# Mutations in a minibinder against a Leuconostoc metallo-endopeptidase

Let's begin with a phenylalanine, the only one in our binding site, set on a helix among leucines and methionines. It belongs to our target, an ImmA/IrrE family metallo-endopeptidase from Leuconostoc.

Here is the target sequence, possibly one domain of the protein: MKKIKVGGIDYELIAKENLEDKNESVWGFVEYESSKIYVRSNISRQKKLQTVIHESLHAMLHESGLDNYANDEKIVTPLSNMLHQFLKDNPSLLNELKQ

And here is our starting minibinder, 94 residues long: SKQEQLLELMAAMKRAAEKGDPSLERFLESEEFARRSANLPGLFIDALYRNAGNGEEAERRLDALNFDNPRRKRFFFRILLDTDQIMANADEIL

In silico complex, binder last:
């Protein structure tokens, strides 16, 4: 079982083909009540990573009690993109913390 | 440098988190964290401006992060740590 720690809570990461949310095809979504993050399995590795970071940020904000931000894609999308880009541009952070 | 200070701070946060979430929360509330993080937000402000593409959007993102608020600064560093761990462990997660 694959897990992502979000705000001190282990979220289960679930990969599924042809993932749907509310009858729409989606790349991912998060269920707060069950602590689960879903990602579509039949997309590229880079798209999976981007999706997981995005959905995890929803969860992080929710678990911090910031639902106004957690439910606002105008905040979540650019912030998740900034976090992803910042860490990609600073690979020494990634290499040191893998340990 | 600020990047080295950030790396060392995140390593300390990771070590605290390995002892459990209450240990990480105590570290984030500590004077040590407050002191070591005081001058680090500049690294992220520059990234926000580069990513935003316009001043109004950048101001919205700065407002949402609110680094002058100690609770918000703690939340942001926790978010940064969690995101770094996702990326660092991507091969095992994906």
């Amino acid at each position: 079982m694959k897990k992502i720690k979000v705000g001190g809570i282990d979220y289960e990461l679930i990969a599924k083909e042809n993932l749907e949310d509310k009858n729409e095809s989606v790349w991912g979504f998060v269920e707060y009540e069950s602590s689960k993050i879903y990602v579509r399995s039949n997309i590229s590795r880079q798209k999976k990573l981007q999706t997981v970071i995005h959905e995890s940020l929803h969860a992080m904000l929710h678990e911090s009690g910031l639902d106004n931000y957690a439910n606002d894609e105008k905040i979540v999308t650019p912030l998740s993109n900034m976090l992803h880009q910042f860490l990609k541009d600073n690979p020494s952070l990634l290499n040191e913390l893998k340990q | 440098s600020k990047q080295e200070q950030l790396l060392e701070l995140m390593a300390a946060m990771k070590r605290a988190a390995e002892k459990g979430d209450p240990s990480l929360e105590r570290f984030l509330e500590s004077e040590e964290f407050a002191r070591r993080s005081a001058n680090l937000p500049g690294l992220f402000i520059d990234a926000l401006y580069r990513n935003a593409g316009n001043g109004e959007e950048a101001e919205r993102r700065l407002d949402a992060l609110n680094f002058d608020n100690p609770r918000r600064k703690r939340f942001f560093f926790r978010i940064l740590l969690d995101t770094d761990q996702i990326m660092a462990n991507a091969d095992e997660i994906l």

Every structure and binding change here is computed, and none is measured. I label the target's residues as such; all others are the binder's.

1. Seemingly, the K14F and L94Q variant has far lower predicted affinity than the starting design, our current lead. In the lead, K14 in helix 1 lies against target L97 and hydrogen-bonds to its backbone, while the terminal L94 rests on target K48 and L49. Phenylalanine cannot make that bond, and glutamine is more polar than leucine. Either could matter, but the variant cannot be placed reliably.

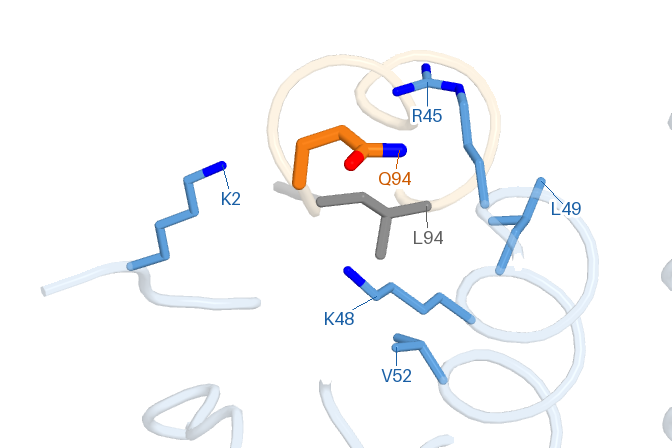
L94Q near target K48 and L49, with the old side chain gray, the new one orange and target residues blue. In every panel, a dashed line is a polar contact in that particular model; some don't hold up in repeat predictions, and the text doesn't count them.

2. Consider F44V with I79E. Relative to the current lead, predicted affinity is sharply lowered. F44 in helix 4 normally meets target F86, and I79 in helix 6 sits among target L57, M60 and L83. Burying a carboxylate there would probably be costly, but with paired mutations and no trustworthy structure, we cannot assign blame.

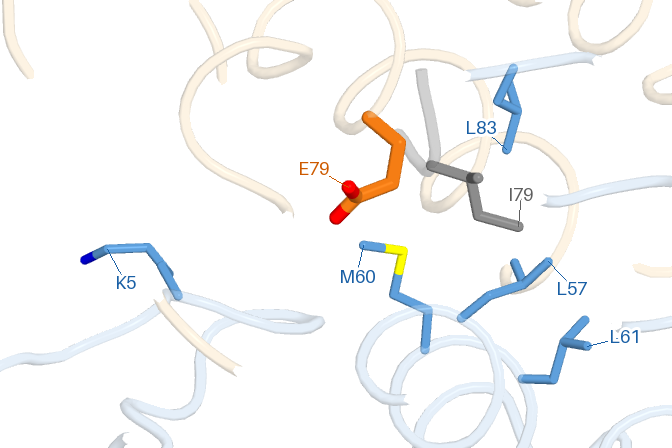
I79E, laid onto the earlier design's pose, among target L57, M60, L61 and L83.

3. Against the target, D84A makes for a far better predicted binder. The aspartate in helix 6 presses against target L87 and L97; alanine keeps only L87. Nearby, L81 reaches target L97, while M10 loses that contact and K14 loses its bond to that backbone. The likely benefit is removing a charge from between leucines, where little compensates for lost water. This becomes the current lead.

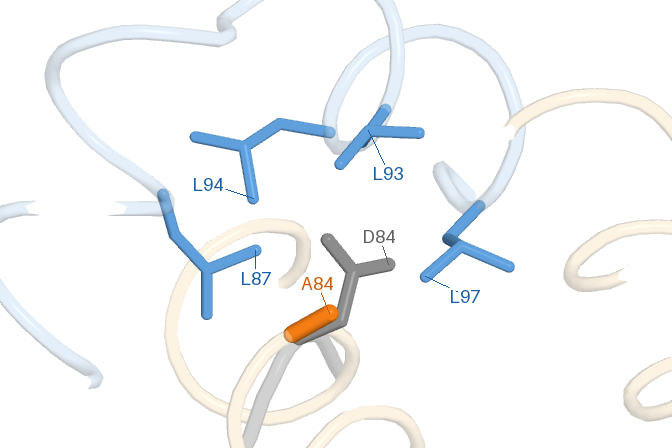
D84A beside target L87, L93, L94 and L97.

4. The predicted effect of L6Y on affinity is detrimental. In helix 1, tyrosine touches target F86 and L93 just as leucine does. Elsewhere, F76 loses target M82 and L83, while F44 and L48 pick up target M82. Perhaps the larger ring shifts how the binder sits. We keep leucine.

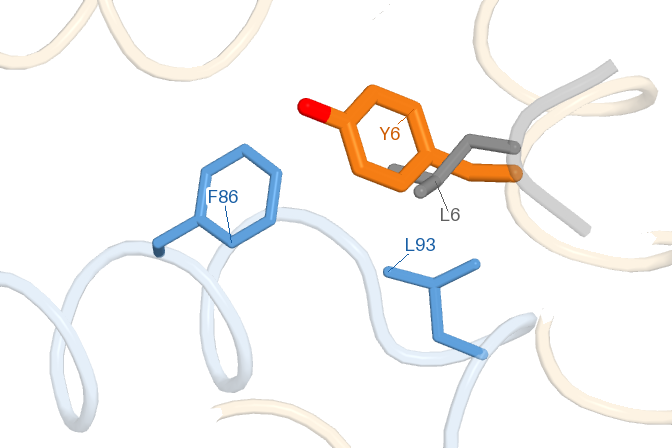
L6Y against target F86 and L93.

5. The D82E variant's computed affinity seems about the same as the current lead's. Still touching target M60 from helix 6, the longer acid adds target V6 and a hydrogen bond to the backbone of target G7. Those additions bring no clear benefit, so aspartate stays.

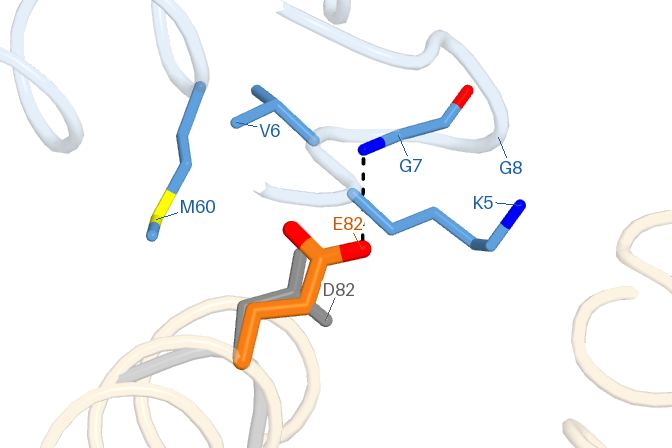
D82E near target V6, G7 and M60.

6. Consider F75I with L81F. Relative to the current lead, predicted affinity is raised. Both sit in helix 6. Isoleucine keeps target S64 and L66 but gives up target L61, while position 81 stays on target L97 with a larger hydrophobic face. A47 gains target M82, and R78 bonds to the backbone of target G7, though I79 loses some packing. The helix may settle more comfortably, but neither mutation can claim sole credit. Both go forward.

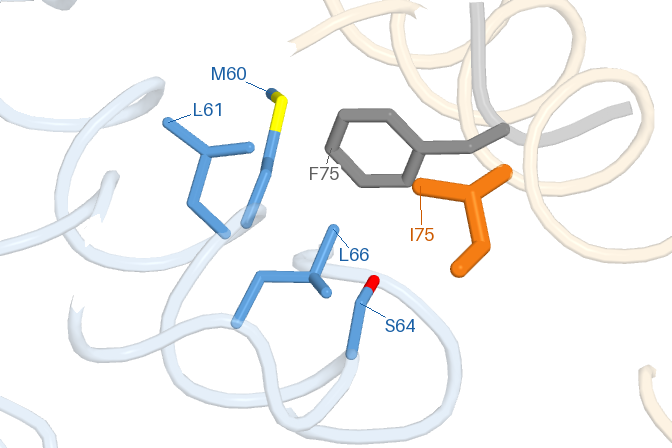
F75I beside target L61, S64 and L66.

7. Against the target, D82T with A90V makes for an essentially unchanged binder in the predictions. Threonine keeps target M60 but drops the bond that aspartate makes, in this lead, to the backbone of target G7. Further along helix 6, valine firms up a glancing contact with target L49. Loss and gain may cancel, and neither mutation is kept.

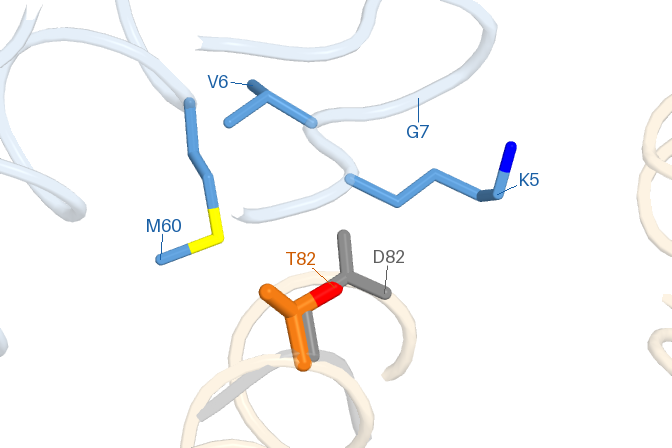
D82T near target G7 and M60.

8. No real effect on affinity is expected from K14R with A64F. Arginine adds a salt bridge to target E96 but loses lysine's bond to the backbone of target K98. In helix 5, phenylalanine reaches beyond target Y69 to target L61, I75 and L79, while L65 loses target L79. Some new packing may simply replace old, and the lead stands.

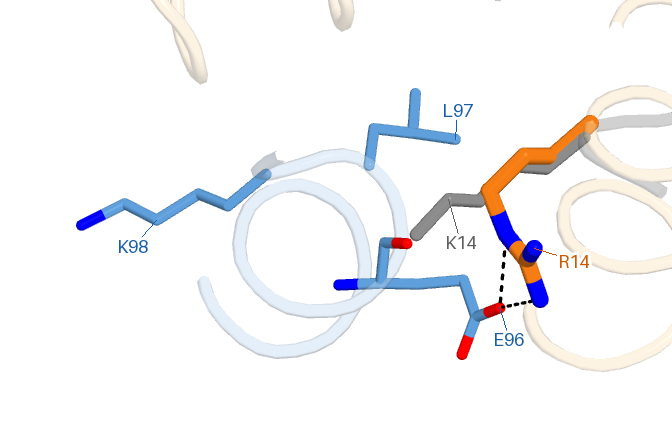
K14R beside target E96, L97 and K98.

9. Seemingly, the I93V variant's predicted affinity matches the current lead's. At the end of helix 6, either side chain rests on target I4, so isoleucine's extra carbon appears dispensable. The lead is unchanged.

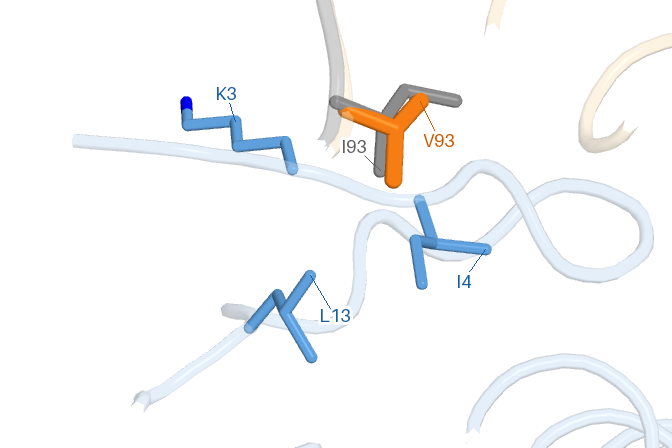
I93V near target K3, I4 and L13.

10. Consider R60Y with L94K. Modelled affinity is neither clearly raised nor lowered. In helix 5, arginine only grazes target I75, whereas tyrosine lies against target K74 and I75 and hydrogen-bonds to target D72. At the terminus, lysine trades leucine's packing on target R45, K48 and L49 for a bond from its own backbone to target K48. These changes may offset each other, and we carry neither forward.

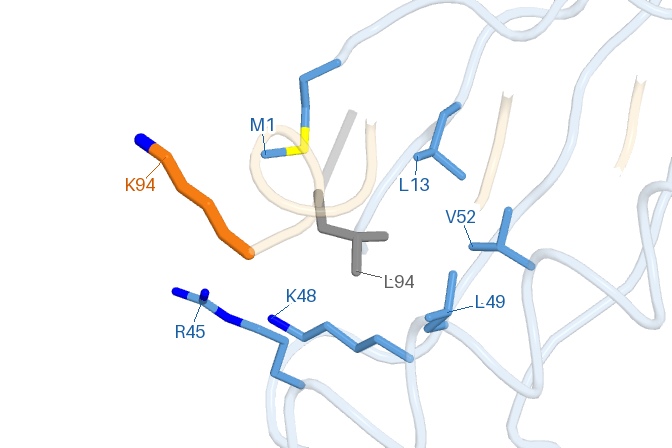
L94K near target R45, K48 and L49.

11. Against the target, R61W makes for a binder of much the same predicted strength. Like arginine, tryptophan touches target P78 from helix 5. Its large ring finds no additional partner, and the lead stays as it is.

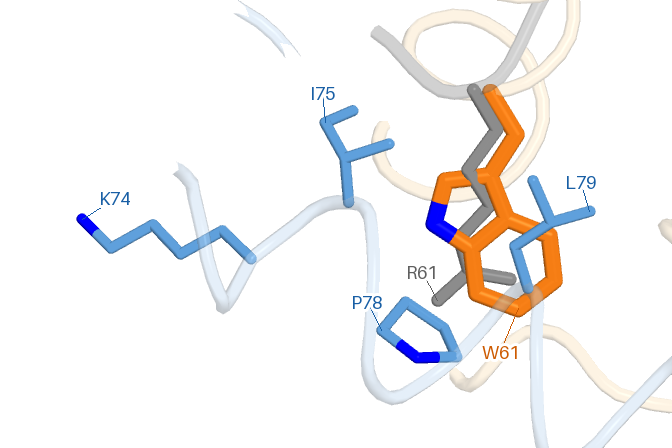
R61W beside target I75, P78 and L79.

12. The predicted effect of K2P, E59Q and R61V together is beneficial. Positions 2 and 59, in helices 1 and 5, have no lasting target contact before or after. Valine keeps target P78 and adds target I75 and L79, while neighboring E57 and R60 also gain contacts. Since tryptophan removes the same charge without benefit, a compact fit is a plausible explanation, although valine is never tested alone. All three mutations enter the current lead.

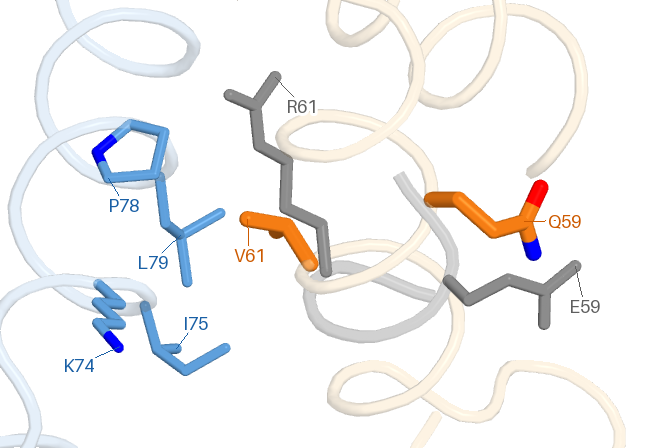
R61V and E59Q, with target K74, I75, P78 and L79.

13. The A64F and N89Q variant seems level with the current lead in computed affinity. Phenylalanine keeps alanine's partners, target Y69 and I75, and adds target L61 and L66, but I79 loses target L61. In helix 6, glutamine forfeits asparagine's bond to the backbone of target Q99. This looks like an exchange of contacts, and neither mutation is retained.

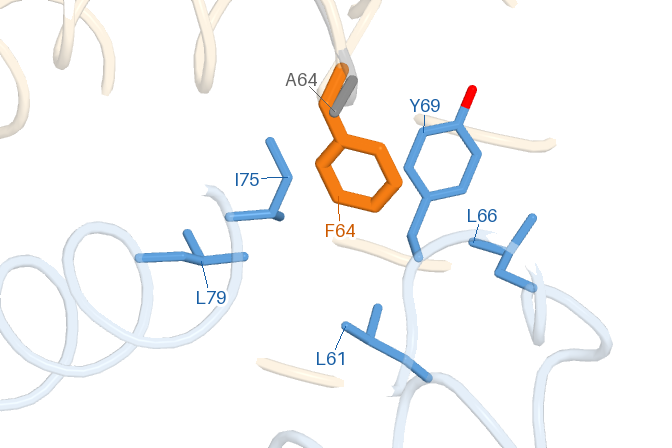
A64F among target L61, L66, Y69 and I75.

14. Consider R72S, D91E and E92K. Relative to the current lead, predicted affinity hardly moves. Along helix 6, serine loses target L66, the salt bridge from position 91 to target R45 fades to a slight touch, and position 92 remains peripheral. These polar positions appear tolerant, at least in combination. We keep the lead.

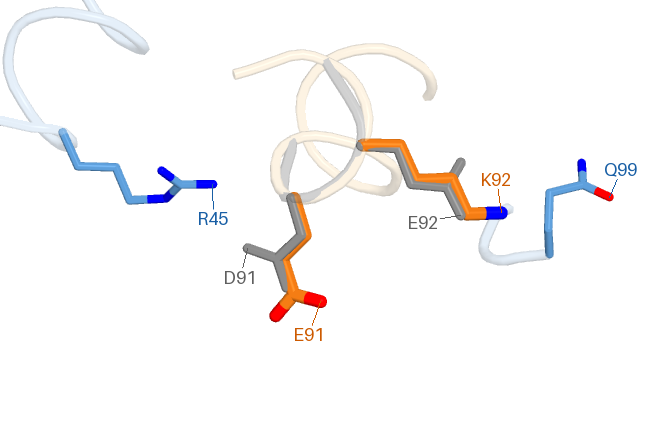
E92K and D91E, with target R45 and Q99.

15. Against the target, A64F, L80F and T83V make for a binder predicted to be about unchanged. F64 again adds target L61 and L66. In helix 6, F80 extends from target L87 to target L83, F86 and L93, and V83 adds target M60 and L83. Meanwhile, L7 loses target S92 and F76 loses target M82. The contacts don't fully explain why so much added packing yields nothing. The lead stands.

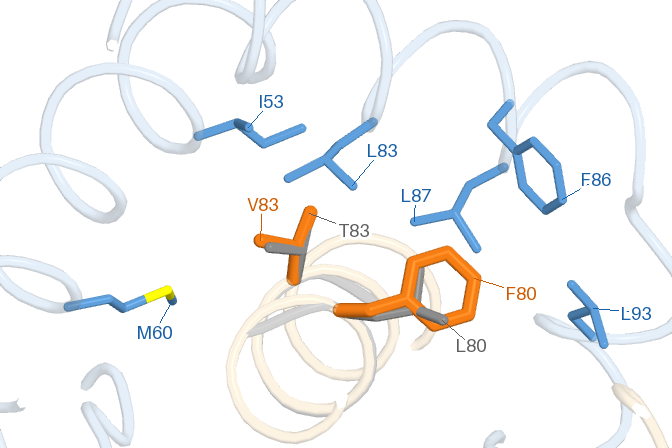
T83V and L80F among target I53, M60, L83, F86 and L87.

16. Little effect on affinity is expected from T83V alone. Valine swaps threonine's hydroxyl for a methyl, keeping target I53 and L87 and adding target M60 and L83. The pocket apparently accepts either small, branched side chain, and threonine stays.

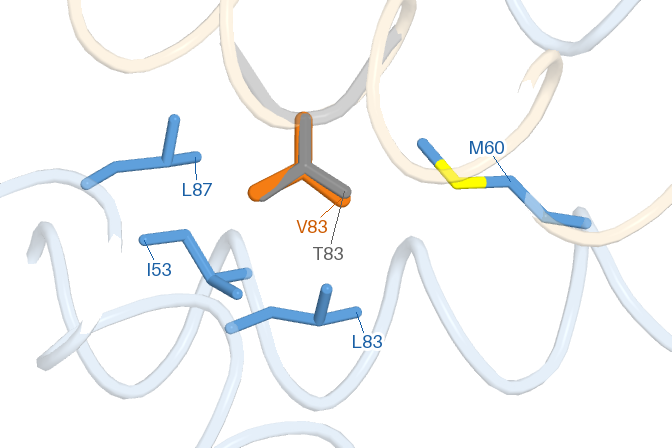
T83V among target I53, M60, L83 and L87.

17. Seemingly, the E57S, A64F and A88L variant has about the same predicted affinity as the current lead. Serine in helix 5 lets go of target P78, and F64 again gains target L61 and L66 as I79 loses target L61. In helix 6, L88 meets the same partners as alanine, target L94, L97 and K98. The added bulk shows no net advantage, and none of these mutations is kept.

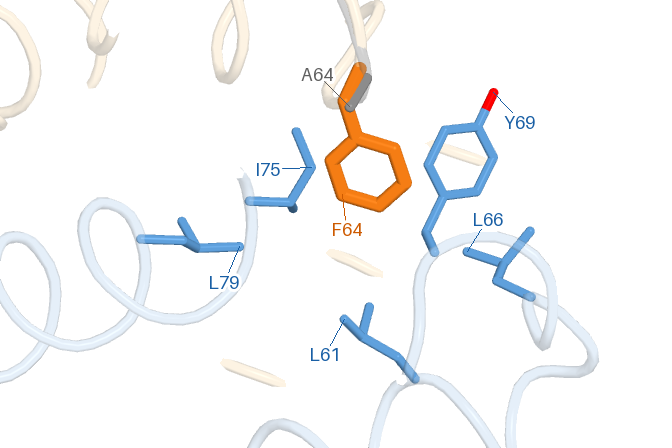
A64F beside target L61, L66, Y69 and I75.

Our best design, then, is variant 12, which carries K2P, E59Q, R61V, F75I, L81F and D84A. It is predicted to bind far better than the start, with a confidently modelled interface.

Here is its sequence: SPQEQLLELMAAMKRAAEKGDPSLERFLESEEFARRSANLPGLFIDALYRNAGNGEEAQRVLDALNFDNPRRKRIFFRILFDTAQIMANADEIL

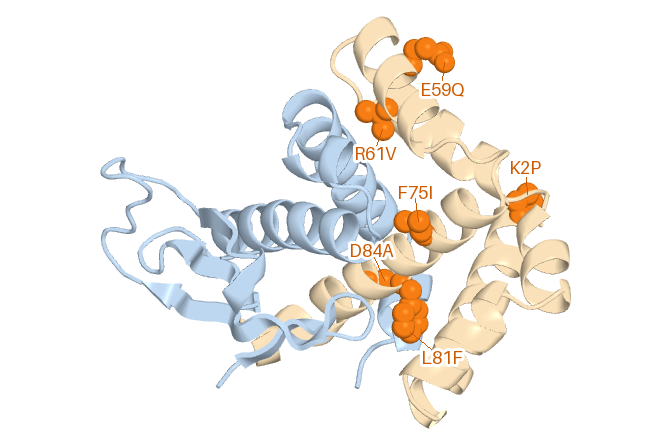
The whole final complex, with the target pale blue, the binder pale orange and side chains that differ from the start as orange spheres.

So what does this target want? The predictions favor a largely hydrophobic face on helix 6, with I79 against target L57, M60 and L61, and L80, T83, A84 and M87 gathered around target L87. The clearest preference is for small, uncharged alanine over aspartate at position 84. I75 and F81 are favored as a pair, and compact V61, against target I75, P78 and L79, in company with P2 and Q59. Around target F86, where we began, the favored design keeps L6 and F44.

The predictions argue against tyrosine at position 6, and strongly against F44V with I79E or K14F with L94Q. They are largely indifferent to the substitutions tried at positions 82, 83 and 89 to 93, and no variant carrying F64 comes out ahead. Above all, they favor keeping acidic side chains away from the target's clustered leucines and choosing hydrophobic ones that fit, since extra contacts alone often leave predicted affinity where it is.